The starting design was a 65-residue minibinder with three helices, modelled against a DUF4241 domain-containing protein from Micromonosporaceae.

Target sequence: MIPVMNPDFAMALVGAEAVVADPLKLPSGRLMAAEPPGHFPAGEVARWAFAETVPPGEYPVEVLRGRGVVIAARVIVRSEPVYEWRPAHVTGQPDWEHCFFPVDGGTASFGSVEVFESLTDPDTIDDLVTDFSFGFGEPYITYADEDRGLNLVGFHLGGDGRFETWIGYTATGEVACFLTDYGNLADPDR

Starting design: MSYFKSQEEKLYTSALLHALTYAMENGVSFDRLDEDEVMELFEEYFEANGLDLDEYLEKKFGIRR

The predicted pose of the binder on its target:
Amino acid sequence: MIPVMNPDFAMALVGAEAVVADPLKLPSGRLMAAEPPGHFPAGEVARWAFAETVPPGEYPVEVLRGRGVVIAARVIVRSEPVYEWRPAHVTGQPDWEHCFFPVDGGTASFGSVEVFESLTDPDTIDDLVTDFSFGFGEPYITYADEDRGLNLVGFHLGGDGRFETWIGYTATGEVACFLTDYGNLADPDR
Amino acid sequence: MSYFKSQEEKLYTSALLHALTYAMENGVSFDRLDEDEVMELFEEYFEANGLDLDEYLEKKFGIRR
Repeated sequence: MIPVMNPDFAMALVGAEAVVADPLKLPSGRLMAAEPPGHFPAGEVARWAFAETVPPGEYPVEVLRGRGVVIAARVIVRSEPVYEWRPAHVTGQPDWEHCFFPVDGGTASFGSVEVFESLTDPDTIDDLVTDFSFGFGEPYITYADEDRGLNLVGFHLGGDGRFETWIGYTATGEVACFLTDYGNLADPDR
Repeated sequence: MSYFKSQEEKLYTSALLHALTYAMENGVSFDRLDEDEVMELFEEYFEANGLDLDEYLEKKFGIRR
């Protein structure tokens, strides 16, 4: 078994299409990656936010799409080049652990802690799940709560699994981006 | 304790993530990236860090290019 590197990663990128998605609103700068609407115990949403935070604001989201599915997505914080990549972790997670989120419905997203905390109404959740399920073929799907100034940018994946997010840092140690590898190209067997 | 098992694993992962961002930054039209362009990015990244991609692929996976 070849658990660390898949020689087919180059083929996953051939012919891939980049898409600029809707920008992501981060009212407190706390980012999460999860299958919407999330399966969080009551009152425990913030525990799944990345420990690394950014200034409050709105941030571009870009999607890489190959063979009709999203294979990577990123939230851009700074335009400077990435100098060093590190795995994202939640607060209190040891450096040696993987921070995976599960997907069993073929969809994933970036969202703020606030948007995931806001998803409590069963009718709203049902509408969101329906929209994301029927969004097959779209490069991304956005859920928005305009009255609260919240949104969530979602993606159709090539399959279920566990996925992890990486943080790109600038040469001066500042966060440049968060990137989720939906192709599991870095480590498919973790 | 380290997330990566070796320096080579760290560099390969970083090259992959770099290739993904390169694809996002440059893939605004269909068929923009081909296999040679992707592999050149990986080779350049390994070379900048004093390592040989072909040697890594052979050592880790038994792959010759």

The binder's first helix lay across the target's strands, with Leu17 against target Trp85 and Trp166, Met24 among target Leu64, Ala72 and Arg74, and Glu25 in a salt bridge with that arginine. Near the binder's N terminus, Tyr3 hydrogen-bonded to target His98 and Glu164. All structures and binding effects described here were computed, and none was measured in an experiment. Each mutant was made from the parent, meaning the best binder up to that point, and compared with it.

The first mutant, Thr13 to Arg with His18 to Tyr, was predicted to bind more weakly. Thr13 had rested on target Trp166, while His18 had only grazed target Trp85. The mutant could not be placed reliably, so crowding by the larger side chains is only a possibility. The starting design remained the parent.

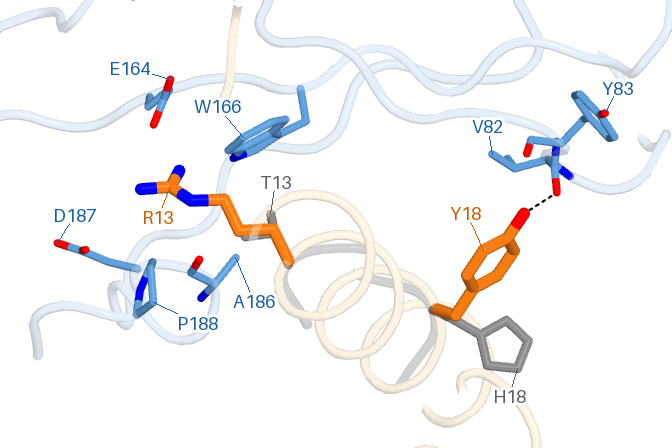
Thr13 to Arg and His18 to Tyr near target Val82, Tyr83 and Trp166, with old side chains in gray, new ones in orange and target residues in blue. Only one of the repeated predictions is pictured each time, with dashes for its possible hydrogen bonds; the text goes by what most predictions agree on, which may be fewer bonds.

Phe30 to Tyr was predicted to be tolerated, with no real change. This loop residue exchanged a faint contact with target Glu17 for equally faint ones with target Gly15 and Ala16, suggesting that the added hydroxyl had little to do. The mutation was not kept.

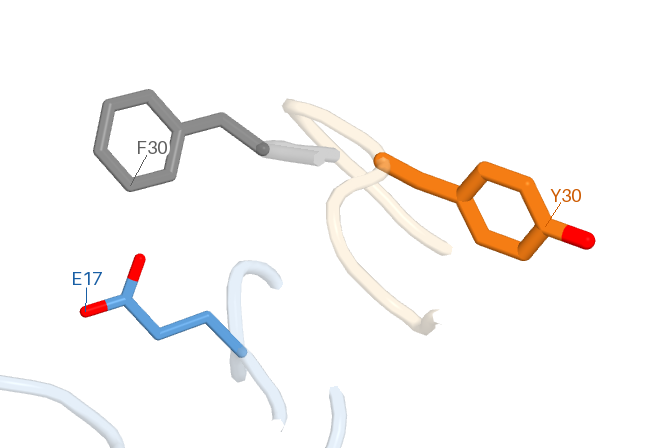
Phe30 to Tyr beside target Glu17.

For Leu17 to Tyr with Leu20 to Ala, the predicted effect was strongly negative, and both were dropped. Leu17 had sat against the two target tryptophans, and Leu20, one helical turn along, against target Leu179. No dependable pose emerged. A bulky phenol may have fitted poorly, alanine may have left a gap, or both.

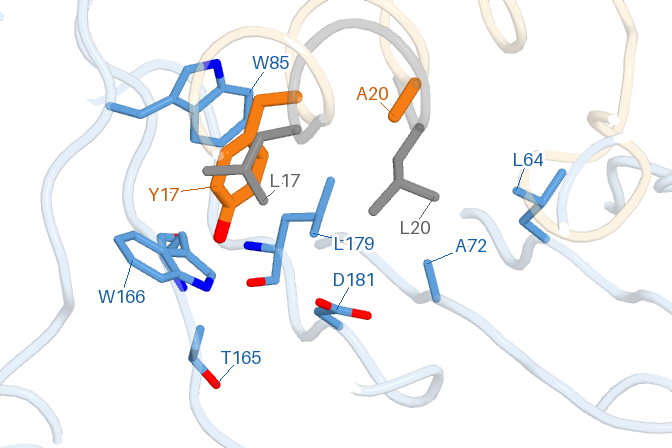
Leu17 to Tyr and Leu20 to Ala, laid onto the parent's pose, with target Trp85, Trp166 and Leu179.

Tyr3 to Thr with Glu25 to Lys was predicted to be damaging and was set aside. Threonine lacks the ring that had lain against target Pro87, His98 and Trp166, and lysine would bring a positive charge toward target Arg74 where a salt bridge had been. Either could explain the loss, though the mutant's placement was uncertain.

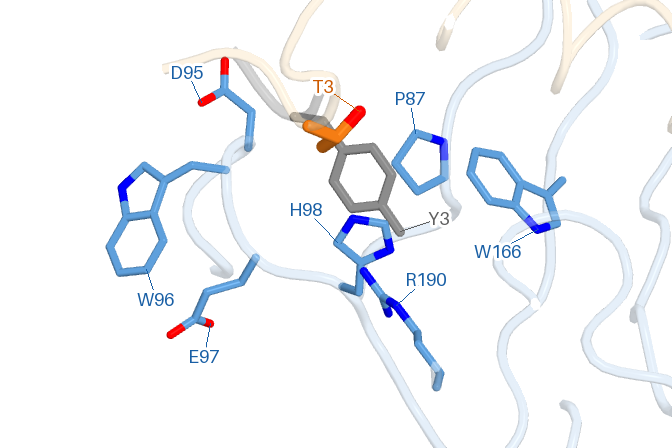
Tyr3 to Thr with target Pro87, His98 and Trp166.

With Tyr3 to Trp and Leu17 to Phe, the binder was predicted to bind more weakly, so the parent stayed. Tryptophan gives up the tyrosine's hydroxyl, and phenylalanine needs more room than leucine beside target Trp85 and Trp166. Without a trustworthy pose, neither explanation could be checked.

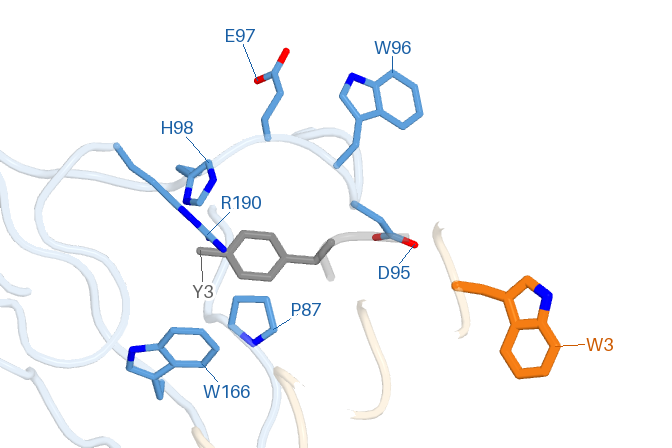
Tyr3 to Trp, laid onto the parent's pose, with target Pro87, Trp96, His98 and Trp166.

Ser14 to Phe with His18 to Gln was predicted to be strongly advantageous, and this mutant became the parent. Both old residues had merely brushed target Trp85. Both new ones packed against it, and Gln18 also hydrogen-bonded to the backbone of target Val82. The binder shifted, bringing its Tyr3 onto target Trp96 and losing the salt bridge from its Lys10 to target Glu84. Covering the Trp85 ring more fully plausibly helped, although the mutations' shares could not be separated.

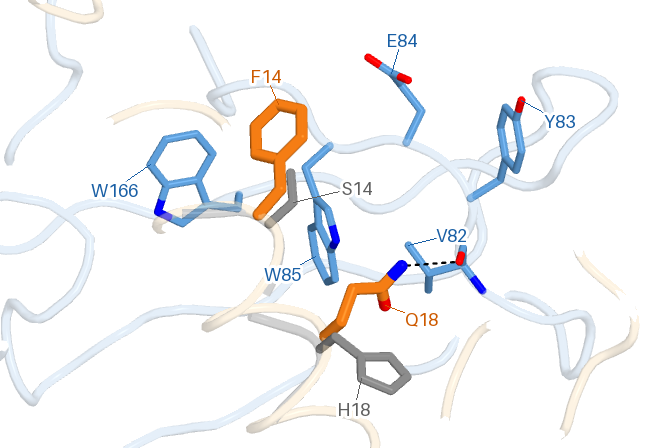
Ser14 to Phe and His18 to Gln with target Val82, Trp85 and Trp166.

Met24 to Ala was predicted to be severely damaging and was discarded. Methionine's long, flexible side chain had reached target Leu64, Ala72 and Arg74, whereas alanine's methyl group only skimmed the surface. Because the mutation came alone, it is good evidence that filling this site mattered in the model.

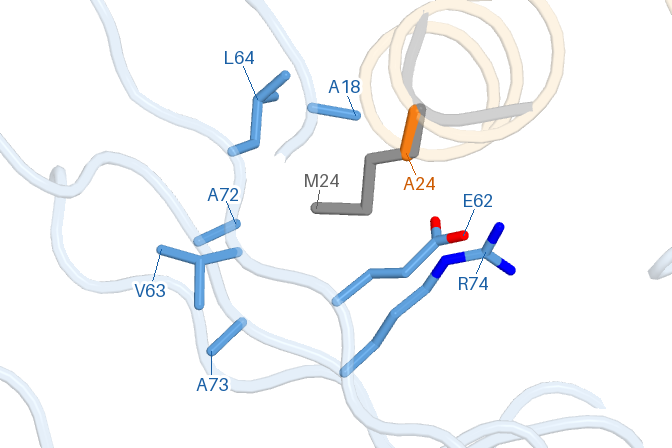
Met24 to Ala among target Leu64, Ala72 and Arg74.

The predicted effect of Tyr3 to Phe with Glu25 to Leu was strongly negative, leaving the parent unchanged. Phenylalanine keeps the ring but has no hydroxyl to offer target His98 or Glu164, and leucine cannot form a salt bridge with target Arg74. Losing polar anchors is a reasonable explanation, though no reliable pose was available to support it.

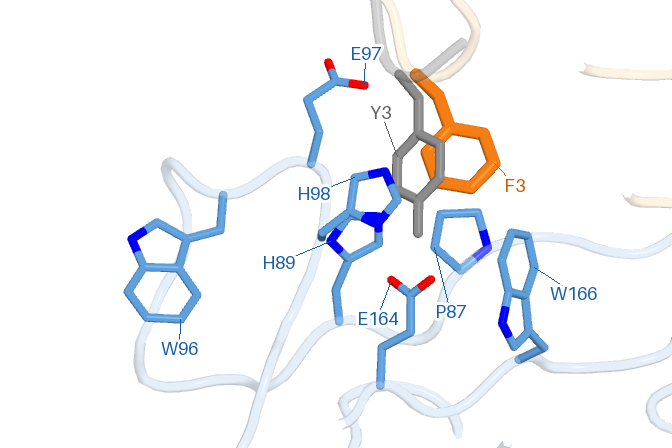
Tyr3 to Phe with target His98, Glu164 and Trp166.

The mutant carrying Leu51 to Trp was predicted to bind more tightly and took over as parent. From its loop, Leu51 had touched only target Tyr83. The broad indole also reached target Pro81, Val82 and Ala171, probably burying enough extra surface to outweigh the contacts that binder Gln18 lost with target Val82 and Trp85.

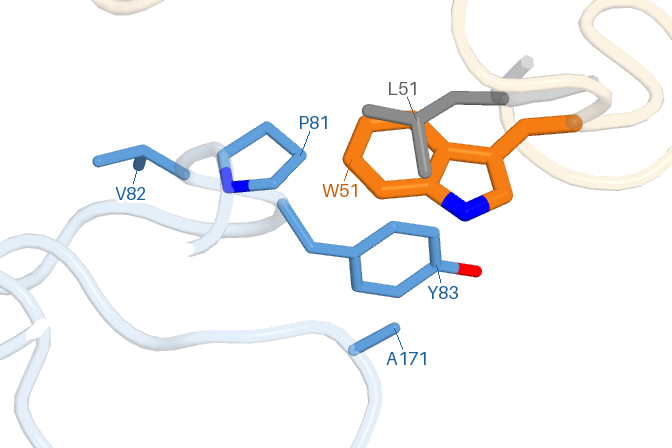
Leu51 to Trp with target Pro81, Val82, Tyr83 and Ala171.

Gly27 to Asn with Leu33 to Ser had a positive predicted effect, and both were carried forward. Gly27 had scarcely met target Ala18, whereas Asn27 hydrogen-bonded to its backbone. Leu33 had made glancing contacts with target Met5, Ala10 and Leu13, and Ser33 made no lasting ones. The new bond may have helped, as may making a little-used hydrophobic position polar. Binder Gln18 also regained its contacts.

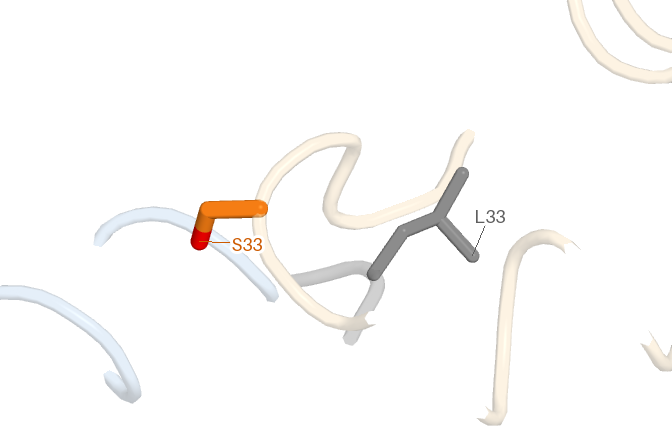
Leu33 to Ser, with the old binder laid onto the new pose and no target residue near enough to draw.

Together, Leu17 to Val and Ser29 to Glu were predicted to be tolerated but neutral, and were not kept. Valine held on to target Trp85 and Trp166 and added target Leu179, suggesting that a smaller aliphatic side chain could serve here. Ser29 had lain against target Gly15 and Ala16, while Glu29 touched target Val14 and hydrogen-bonded to the Gly15 backbone. These new contacts brought no evident benefit.

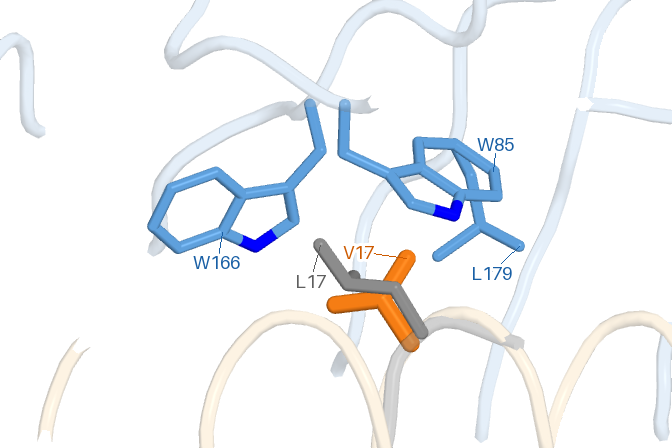
Leu17 to Val with target Trp85, Trp166 and Leu179.

Gln18 to His with Trp51 to Leu, which restored two starting residues, was predicted to be advantageous and gave the next parent. His18 kept glutamine's interactions with target Val82 and Trp85 and added a hydrogen bond to the backbone of target Tyr83. Leu51 gave up tryptophan's wider patch and touched only Tyr83. Since tryptophan had been favored earlier, histidine is the likelier source of the gain, but it was not tested alone and the surrounding sequence had changed.

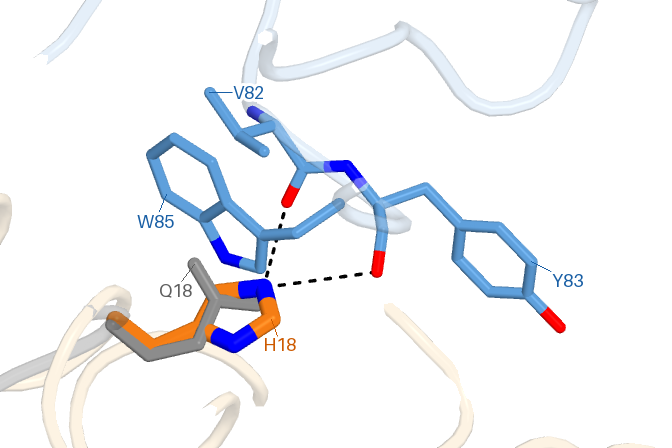
Gln18 to His with target Val82, Tyr83 and Trp85.

With Leu17 to Phe and Leu20 to Pro, the binder was predicted to bind far more weakly, and the parent was retained. Phe17 still met target Trp85 and Trp166, but in a different pose, where position 20 had left target Ala72 and Asp181 for target Tyr83. Proline lacks the backbone NH that a helix uses for hydrogen bonding, so it may have distorted the main binding helix.

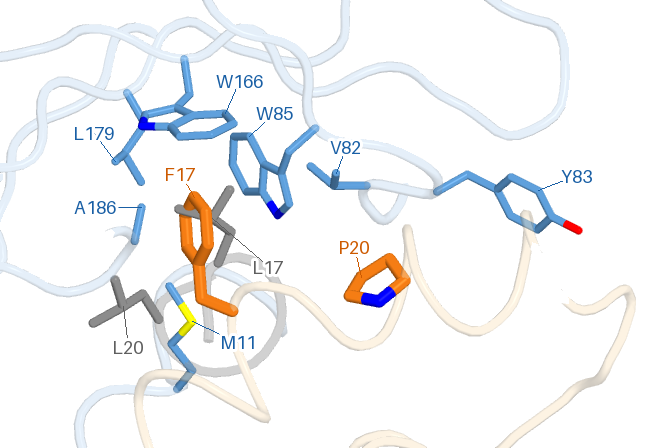
Leu17 to Phe and Leu20 to Pro with target Tyr83, Trp85, Trp166 and Ala186.

Phe4 to Ile with Arg32 to Met was predicted to be damaging and was not adopted. Phe4 had leaned on target Trp166, whereas Ile4 found no stable partner. Met32 touched target Leu13 and Gly183 but could not replace arginine's salt bridge with target Asp181. Binder Met1 and Tyr3 also lost contact with target Trp96, suggesting a loosened N terminus.

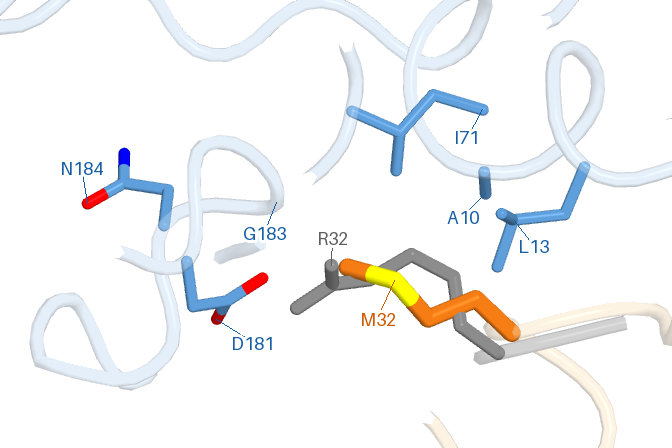
Arg32 to Met with target Leu13, Asp181 and Gly183.

For Leu17 to Glu with Leu20 to Val, the predicted effect was strongly negative, and neither was kept. The binder adopted another pose, in which position 17 left the target tryptophans for target Arg67 and Val69, and position 20 left target Ala72 and Asp181 for target Val69, Phe136 and Gly158. The cost of burying a carboxylate against aromatic rings may have driven the move.

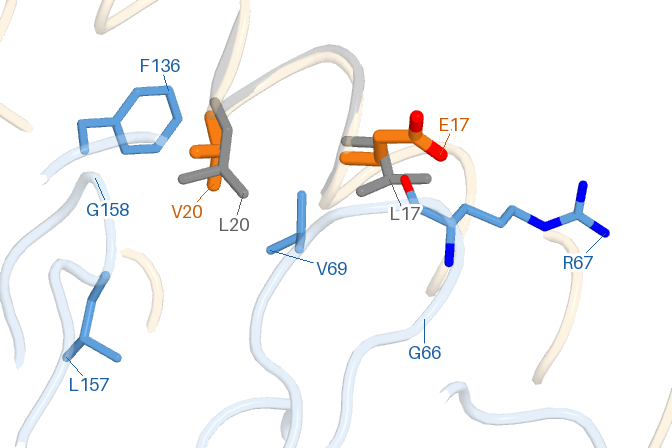
Leu17 to Glu and Leu20 to Val, with the old binder laid onto the new pose, near target Arg67, Val69 and Phe136.

The best design overall was the parent obtained by restoring His18 and Leu51. It differed from the start by Ser14 to Phe, Gly27 to Asn and Leu33 to Ser, and was predicted to bind far more tightly, with a confidently modelled interface.

Final design: MSYFKSQEEKLYTFALLHALTYAMENNVSFDRSDEDEVMELFEEYFEANGLDLDEYLEKKFGIRR

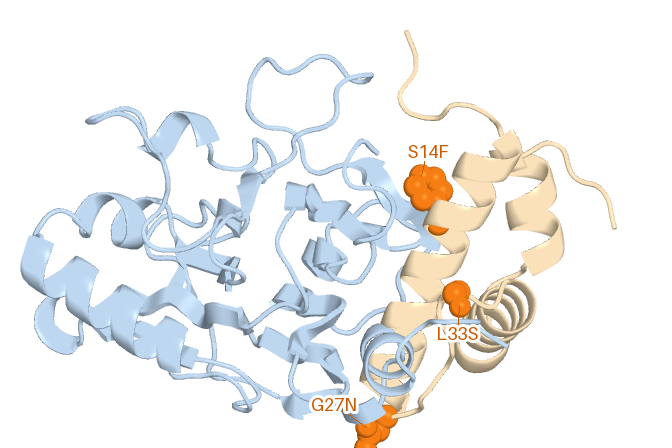
The final complex, with the target in pale blue, the binder in pale orange and the side chains that differ from the start as orange spheres.

Against this target, the predictions favored a binder helix that covered target Trp85 and Trp166, using an aromatic ring at position 14, a modest aliphatic side chain at 17 and a hydrogen-bonding residue, preferably histidine, at 18. Further along, they favored keeping Leu20 and a long hydrophobic side chain at 24. Around this core, the best binder paired its Tyr3 with target His98 and Glu164, its Phe4 with target Trp166, its Glu25 with target Arg74, its Asn27 with the backbone of target Ala18 and its Arg32 with target Asp181. Binder position 33 could be small and polar, while 51 accommodated leucine or tryptophan against target Tyr83.

The clearest thing to avoid was shortening binder Met24 to alanine. The predictions also disfavored mutants that replaced Tyr3, Phe4 or Leu20, put a ring or a charge at 17, or removed the charge at 25 or 32, though each of those warnings rests on paired mutations.